# Substitutions in a nanobody against a Butyricimonas DUF4843 protein

The target is a DUF4843 domain-containing protein from the bacterium Butyricimonas, and the binder is a 120-residue nanobody.

Target sequence: MSKYILFFFLLAALGSCKNDELMDYNSGHFLQWTMADRDSLKFSFSHYPENDELEVKLELQLKGDLLKKAQSYRIEVVDSLTSALPGNYRLPENPLFRPEQVVDTFSFVLVKNDALSAPVVLTLAIVTNDYFMPGMETYRYACIVFNNVPTKPLWWDDEMERYLGTYSPLKYEQFILCTKVNDLSGVDPVTLRKYALEFKAYIALNGITEANGDPMEIPIY

Starting nanobody: EVQLVESGGGVVQPGGSLRLSCAASGFFFHISNMSWVRQAPGKGPEWVSSINFVDDSTLYADSVKGRFTISRDNSKNTLYLQMNSLRPEDTALYYCAKEDLFLPIVIDYSSQGTLVTVSS

Here is the predicted structure of the unmutated complex.
């Protein structure tokens, strides 16, 4: 049976000189990132002053039939597109895509160090292994940009300045240390006022000023 | 293969405006710092403007500040330079440049250039 199947298969391949731009056929299972390679995820450790590491989760999509059991996939760092040092990240050794689903999550860790005084890039590629091939080329690479540089968050806009006042790196850092919150986007006005009042009391209790000695203003309109 | 192709140059009167475009391919545009550089006849290259890939922050040479605006569209892999209030001294070959990923401010690749002539 097995050796005749092999010979029959070879004859079938020859006999199937069907009109053939025969393309390379894969195992029927493909993986791709949900994000396109022209996009990036961006992080600043300055928004996480109490954390030396950040867990990042990237969504994977399965193309082809659902898996009947968990199967390993392979993610590699693309050295030519990666300025992050090896000590700036840790990848899982044997990631598994779970059965009976079309999406799963690849989790890895970003590591803060002094080398993050400027932005670095980590580029992760899906590569072929025994169970999977990469899907569409535009979804083969994921780019993660990170640093430890103080930056004004986008949500600290004119409306937020009515509550928290003018942004400064020290004010934002102290706000995070006080409230344990680094993102107020989409927060309702009652909750926003609660955080602002908590922070104002914290500033007064601890005698905190701006770096130049000026009062740290929390206007709370 | 890295390609940078400019367009939008031409002849314009003093006080006029032009918009330069630079279409990029062959590299990950969204993680690249990009710059405009110009070279006037008989002179060396002069940096004009740069845009940072992290937050799209911009820098300008003093000679163009307030008149020129650099921008980018990552969905189209295109860099722009809006030039307003043009002066005769802005006459130059303008080209776009990609900075090195590992060595910031070091130019990795540059385009051929498009001529801008400002004359009355």
């Amino acid at each position: 049976m097995s050796k005749y199947i092999l010979f029959f298969f070879l004859l079938a391949a020859l006999g199937s000189c069907k009109n053939d731009e025969l393309m390379d056929y894969n195992s029927g299972h493909f993986l791709q990132w949900t994000m396109a390679d022209r996009d990036s995820l961006k992080f600043s450790f300055s928004h996480y002053p109490e954390n030396d590491e950040l867990e990042v989760k990237l969504e994977l999509q399965l193309k082809g039939d659902l898996l009947k059991k968990a199967q390993s996939y392979r993610i590699e760092v693309v050295d030519s597109l990666t300025s992050a040092l090896p000590g700036n990240y840790r990848l899982p050794e044997n990631p598994l895509f779970r059965p009976e689903q079309v999406v799963d999550t690849f989790s890895f860790v970003l590591v803060k160090n002094d080398a993050l005084s400027a932005p670095v890039v980590l580029t992760l590629a899906i590569v072929t292994n025994d169970y999977f091939m990469p899907g569409m080329e535009t979804y083969r690479y994921a780019c993660i940009v990170f640093n430890n540089v103080p930056t004004k968050p986008l949500w600290w806009d004119d409306e937020m300045e009515r509550y928290l006042g003018t942004y400064s790196p020290l004010k934002y850092e102290q706000f995070i240390l006080c409230t344990k919150v680094n993102d107020l986007s989409g927060v309702d006005p009652v909750t926003l006022r609660k955080y602002a009042l908590e922070f104002k009391a914290y500033i007064a209790l601890n005698g905190i000023t701006e770096a130049n000695g000026d009062p740290m203003e929390i206007p709370i309109y | 293969e890295v390609q940078l192709v400019e367009s939008g140059g031409g002849v314009v009167q003093p006080g006029g405006s032009l918009r330069l475009s630079c279409a990029a391919s062959g590299f990950f545009f969204h993680i690249s710092n990009m710059s405009w550089v110009r070279q006037a006849p008989g002179k060396g290259p002069e940096w004009v403007s740069s845009i940072n890939f992290v937050d799209d922050s911009t820098l300008y040479a003093d000679s163009v500040k307030g008149r020129f605006t650099i921008s980018r569209d990552n969905s189209k892999n295109t860099l722009y330079l809006q030039m307003n209030s043009l002066r005769p001294e802005d006459t130059a070959l303008y080209y776009c440049a990609k900075e090195d990923l590992f060595l910031p401010i070091v130019i990795d690749y540059s385009s051929q250039g498009t001529l801008v002539t400002v004359s009355s």

The site on the target combines strands and loops. The strands contribute K42 and a largely nonpolar group made of V121, T123, Y141, C143 and V145. The loops contribute P119, the charge-rich stretch D37, R38, D39 and S40, and a second stretch of D79, S80, L81, T82 and S83.

All structures and outcomes here are computed, so read every effect on binding as a prediction rather than a measurement. Each variant is made from the template, meaning the best design so far. Residues are numbered sequentially along each chain, with no antibody numbering scheme.

Variant 1. The first substitution is F to K at position 102, in the nanobody's third binding loop, CDR3. The starting design cannot be placed reliably on the target, so F102 has no known partners. The predicted consequence for complex formation is a large gain, and this variant becomes the template. K102 forms a salt bridge with target D79 and hydrogen bonds to the backbone of D79 and T82. Its long, positively charged side chain probably anchors the nanobody to this loop in a way that a phenyl ring cannot.

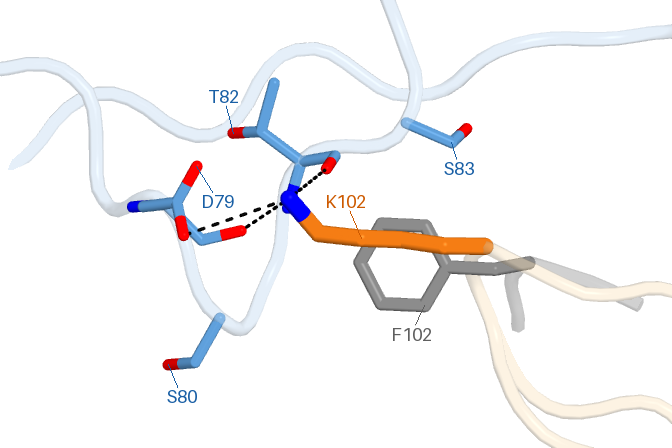
F to K at position 102, with the old side chain in gray, the new one in orange, and target D79, S80, T82 and S83 in blue. These views use one predicted model apiece and draw its polar contacts as dashes; the description keeps to bonds found in a majority of the models.

Variant 2. K to L at position 102 exchanges the lysine that engages target D79 and T82 for a branched hydrocarbon. In the prediction, this severely compromises binding, and the template keeps K102. The nanobody no longer settles into a dependable position. Leucine, like phenylalanine, has no charge or side-chain hydrogen bond donor, which suggests that nonpolar bulk is not enough here.

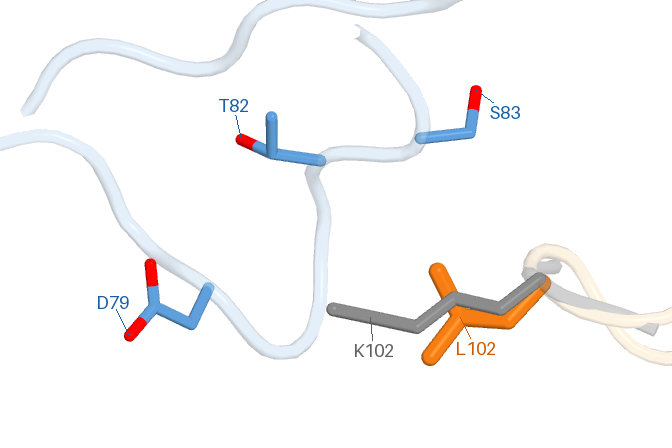
K to L at position 102, shown with target D79, T82 and S83.

Variant 3. F to W at position 53 enlarges an aromatic residue in CDR2 that rests against target V121 and V145. The binder bearing it is predicted to stick far worse than the template. Tryptophan reaches the same valines, but the nanobody shifts. Binder I31 leaves target C143, and the hydrogen bonds from binder V54 to target K42 and from binder K102 to target T82 disappear. The larger ring seems to fit only by displacing other parts of the interface.

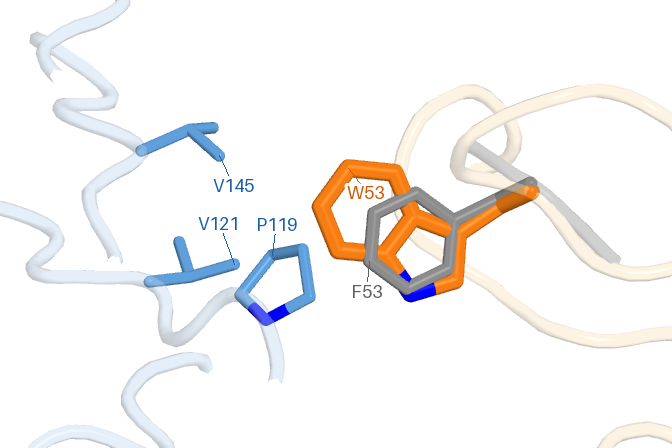
F to W at position 53 near target P119, V121 and V145, with the old binder laid onto the new pose.

Variant 4. F to E at position 53 puts an acid where the ring meets target V121 and V145. This variant is expected to associate much less readily than the template. No trustworthy arrangement of the complex emerges. A likely reason is that glutamate must shed water to sit against the valines, which offer its charge nothing in return.

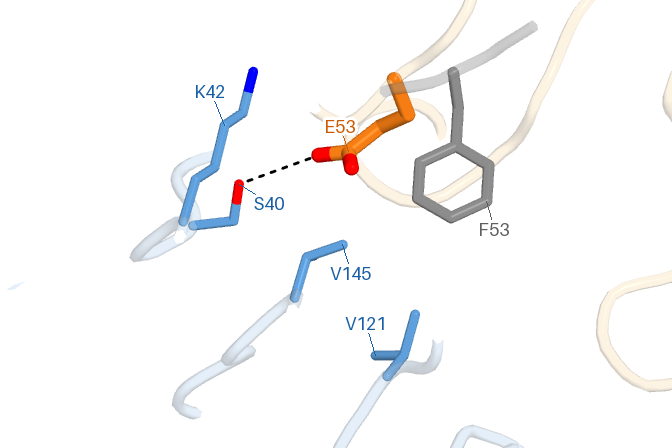
F to E at position 53, shown with target S40, K42, V121 and V145.

Variant 5. L to N at position 101 alters the CDR3 residue that lies against target L81, T82, S83 and V121. The result is a far weaker predicted binder than the template, with no well-defined placement on the target. Asparagine is close to leucine in size but polar, so the nonpolar contact with L81 and V121 is probably what it fails to replace.

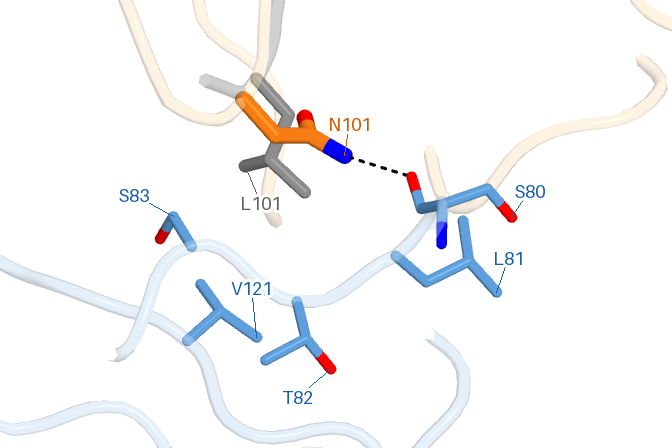
L to N at position 101, shown with target S80, L81, T82, S83 and V121.

Variant 6. F to P at position 53 swaps the aromatic ring on target V121 and V145 for a small ring tied into the backbone. Relative to the template, modelled binding deteriorates sharply. P53 touches target P119 and V145 but not V121, and the backbone hydrogen bond to target K42 moves from binder V54 to P53. Binder H30, N52 and V54 gain contacts with target C143, P119 and N147, respectively. These additions apparently cannot make up for phenylalanine's coverage of the valines.

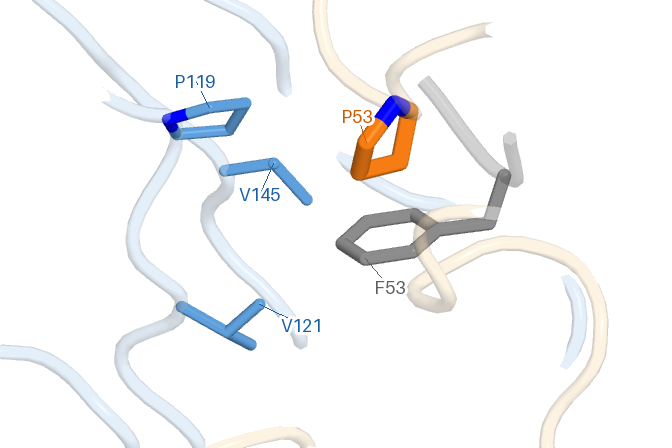
F to P at position 53, shown with target P119, V121 and V145.

Variant 7. K to A at position 102 trims the side chain that bonds to target D79 and T82 down to a methyl group. The computed effect on complex formation is a large loss. A102 only grazes target S83, and the salt bridge and hydrogen bonds are gone. Since a small residue also fares poorly, lysine's advantage probably comes from its own interactions, beyond simply removing the bulky phenylalanine.

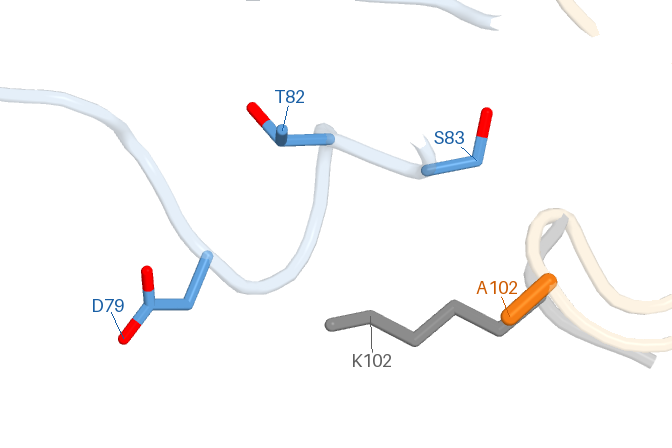
K to A at position 102, shown with target D79, T82 and S83.

Variant 8. K to H at position 102 offers target D79 and T82 a polar ring in place of lysine's amine. This appears to compromise predicted binding, though less severely than leucine or alanine. H102 keeps a hydrogen bond to the backbone of target T82 and sits against S80 and S83, but makes no salt bridge. Shorter and mostly uncharged, histidine seems to do only part of lysine's job.

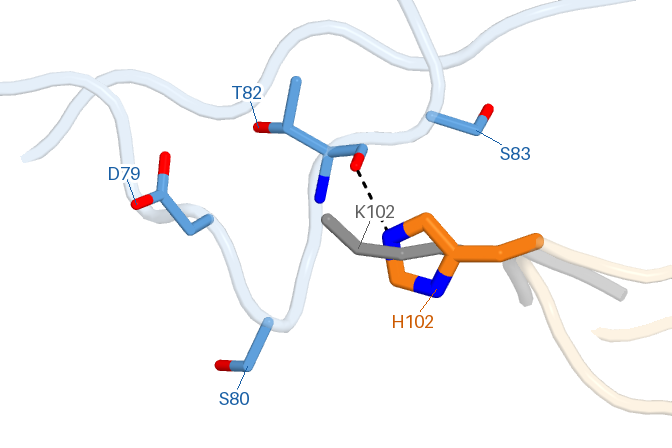
K to H at position 102, shown with target D79, S80, T82 and S83.

Variant 9. L to G at position 101 removes the side chain that contacts target L81, T82, S83 and V121. This nanobody is predicted to stick far worse than the template, and its position on the target becomes uncertain. Glycine may loosen CDR3, but the similar result with asparagine points to the missing hydrophobic surface as a shared cause. The template still differs from the start only by K102.

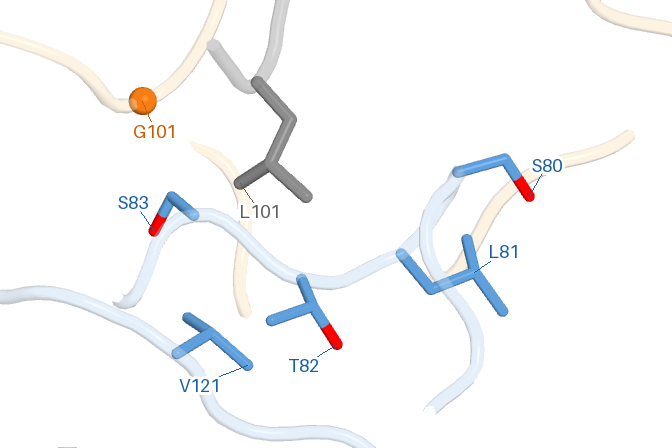
L to G at position 101, shown with target S80, L81, T82, S83 and V121.

Variant 10. S to V at position 32 changes a CDR1 residue that has no consistent contact with the target. The variant is expected to associate more readily than the template, so V32 is carried forward alongside K102. Valine makes no lasting target contact either, and the contacts do not explain the gain. It may help support the loop that carries binder H30 and I31.

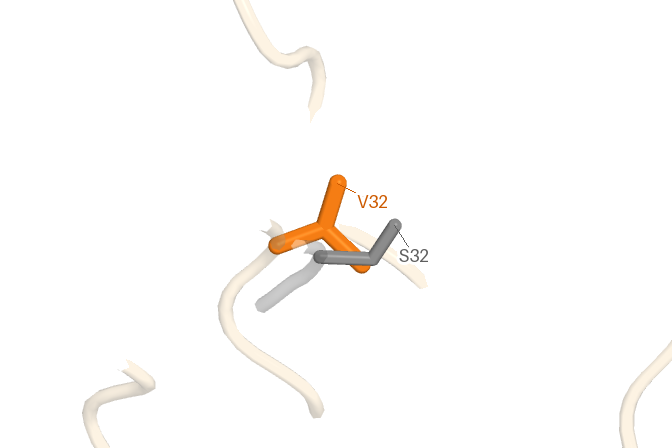
S to V at position 32, with no target residue close enough to draw.

Variant 11. H to T at position 30 replaces a CDR1 histidine that hydrogen bonds to the backbone of target D37 and D39 and leans on R38 and D39. The prediction is a weaker binder than the template. T30 engages only target R38, through packing and a hydrogen bond to its backbone, while binder K102 loses its hydrogen bond to target T82. Threonine is probably too short to span the loop as histidine does.

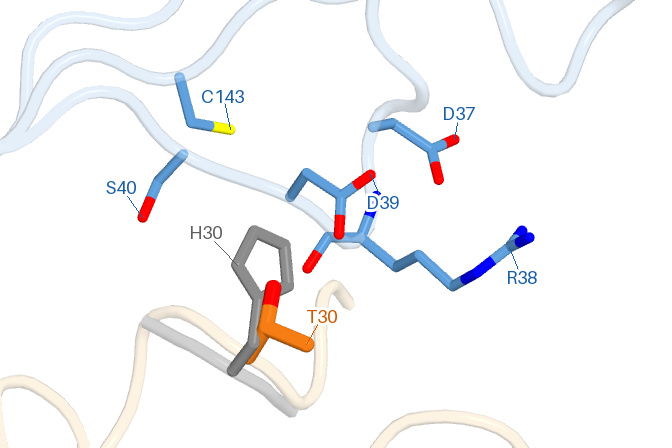
H to T at position 30, shown with target D37, R38, D39, S40 and C143.

Variant 12. V to A at position 54 shortens a CDR2 residue that touches target P119 and uses its own backbone to hydrogen bond with target K42. Modelled binding stays about the same, and the template keeps valine. A54 preserves these interactions. Elsewhere, binder K102 gains packing against target D79, while binder L101 loses touch with target V121. The tolerance makes sense if this position contributes mostly through its backbone.

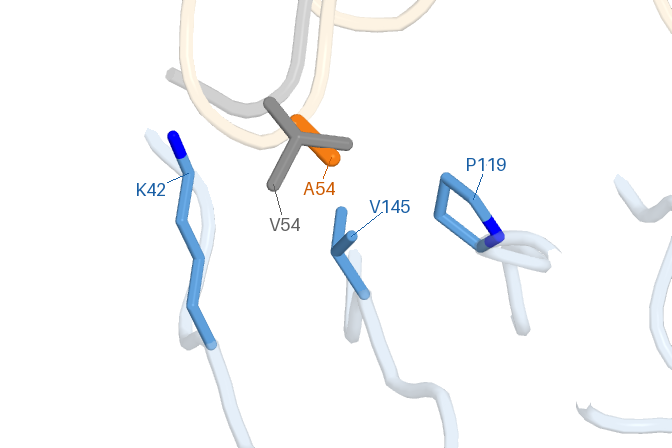
V to A at position 54, shown with target K42, P119 and V145.

Variant 13. H to R at position 30 puts a long, positive side chain where histidine lies along target D37, R38 and D39. The predicted consequence for complex formation is a large loss. R30 merely brushes D39, and the hydrogen bonds to the loop are gone. The aspartates might look like good partners for arginine, but histidine bonds to their backbone, so fit probably matters more than charge pairing. Target R38 may also repel the new residue.

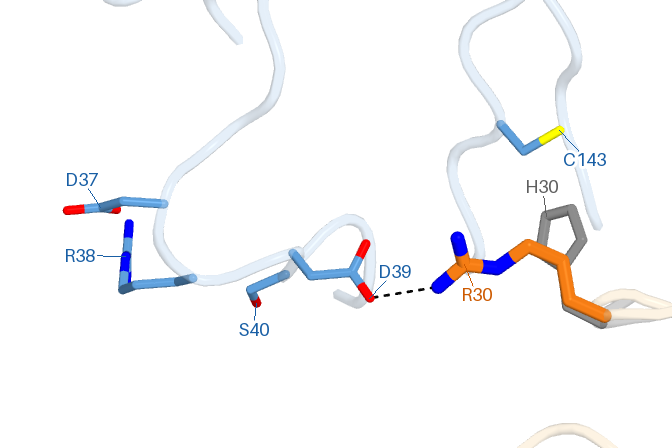
H to R at position 30, shown with target D37, R38, D39, S40 and C143.

Variant 14. F to I at position 29 makes a CDR1 residue smaller, at a spot with no persistent target contact. The substitution appears to boost predicted binding, and I29 joins V32 and K102 in the template. Isoleucine also stays off the target, but its neighbors adjust. Binder H30 gains packing against target D37 and C143 while giving up its hydrogen bond to the D39 backbone, and binder I31 now reaches target L81. The benefit is probably indirect, through the way CDR1 sits.

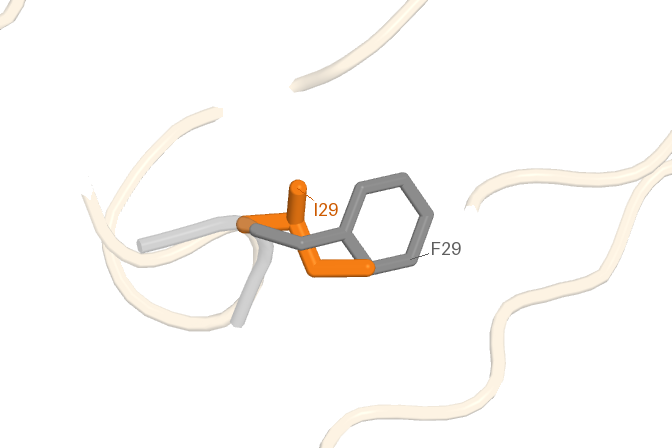
F to I at position 29, with no target residue close enough to draw.

Variant 15. V to L at position 106 lengthens a CDR3 side chain that does not regularly meet the target. The binder bearing it is predicted to stick about as well as the template, which keeps V106. Leucine finds no stable partner on the target either, so this conservative change probably leaves the interface undisturbed.

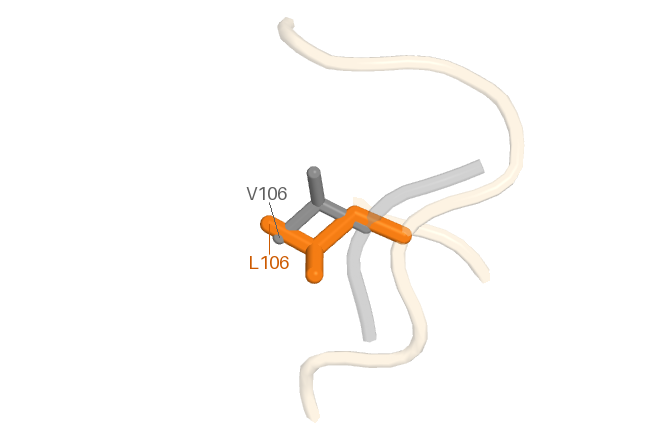
V to L at position 106, with no target residue close enough to draw.

Variant 16. H to E at position 30 replaces a ring that now hydrogen bonds to the backbone of target D37 and rests on D37, R38, D39 and C143. The variant is expected to associate less readily than the template. E30 lies against target R38, D39 and S40 and hydrogen bonds to the backbone and side chain of S40. However, it does not engage D37 or C143, and binder V54 loses its hydrogen bond to target K42. The new bonds seem not to repay those losses, and the nearby aspartates may disfavor another acid.

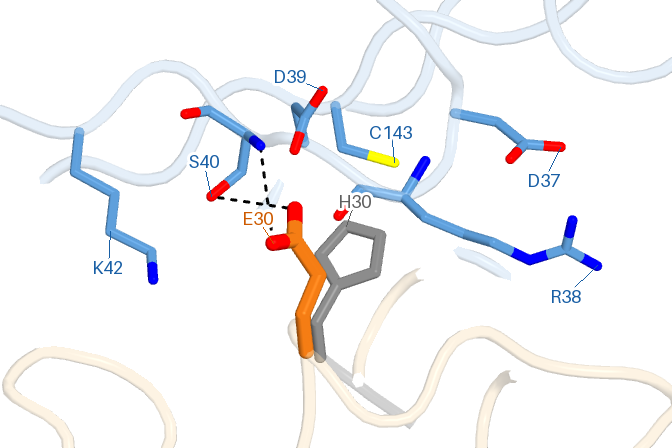
H to E at position 30, shown with target D37, R38, D39, S40, K42 and C143.

Variant 17. F to D at position 53 substitutes a short acid for the ring that now covers target P119, V121 and V145. Relative to the template, computed binding deteriorates greatly, and F53 stays. As with glutamate, the nanobody cannot be positioned with confidence, probably because a charged group is a poor match for this nonpolar patch.

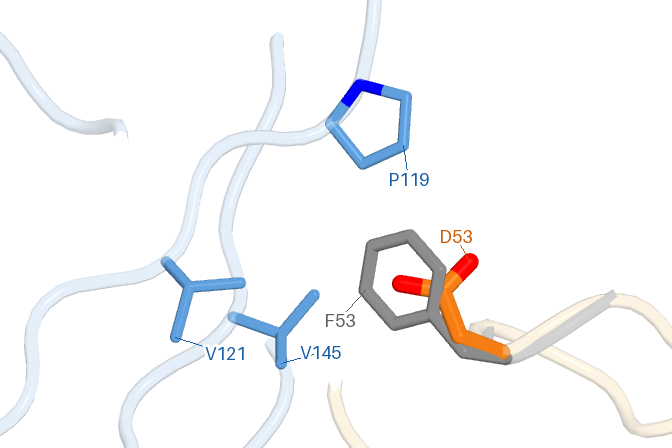
F to D at position 53 near target P119, V121 and V145, with the variant laid onto the earlier design's pose.

The best design in the series is variant 14, which carries F to I at position 29, S to V at position 32 and F to K at position 102. Its predicted binding is far better than that of the start, and its interface is modelled with confidence.

Final nanobody: EVQLVESGGGVVQPGGSLRLSCAASGFFIHIVNMSWVRQAPGKGPEWVSSINFVDDSTLYADSVKGRFTISRDNSKNTLYLQMNSLRPEDTALYYCAKEDLKLPIVIDYSSQGTLVTVSS

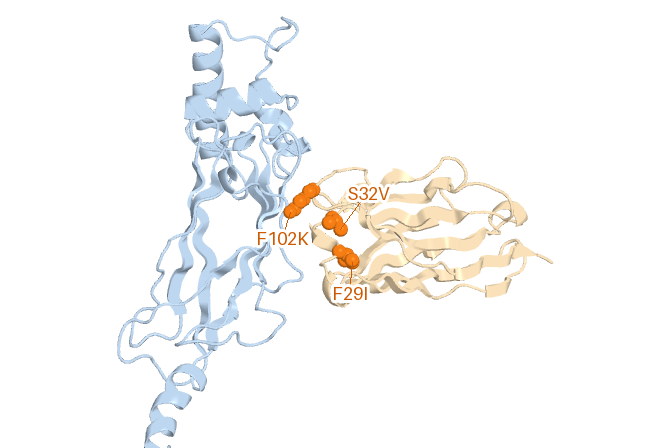
The whole final complex, with the target in pale blue, the binder in pale orange, and the side chains that differ from the start as orange spheres.

Against this target, the predictions favor a charged anchor beside well-fitted hydrophobic contacts. Binder position 102 does best with lysine, which in the final model forms a salt bridge with target D79 and rests against S83. Position 101 favors leucine against target L81, T82 and S83, and position 53 favors phenylalanine over target P119, V121 and V145. At position 30, histidine suits the target's D37 to D39 loop better than threonine, arginine or glutamate.

Other binder residues complete the final interface, although no variant tests them. F28 lies on target D37, L81, Y141 and C143, I31 on target L81, V121 and C143, and N74 on target R38. Binder position 54, which bonds to target K42 through its backbone, accepts valine or alanine. Away from direct contact, the predictions prefer isoleucine at 29 and valine at 32, and treat valine and leucine at 106 alike.

The changes to avoid in the binder are a nonpolar residue at 102, a polar or missing side chain at 101, and an acid, a proline or a larger ring at 53. New contacts alone are a poor guide, since variants that gain them while giving up established ones can still be predicted to bind worse.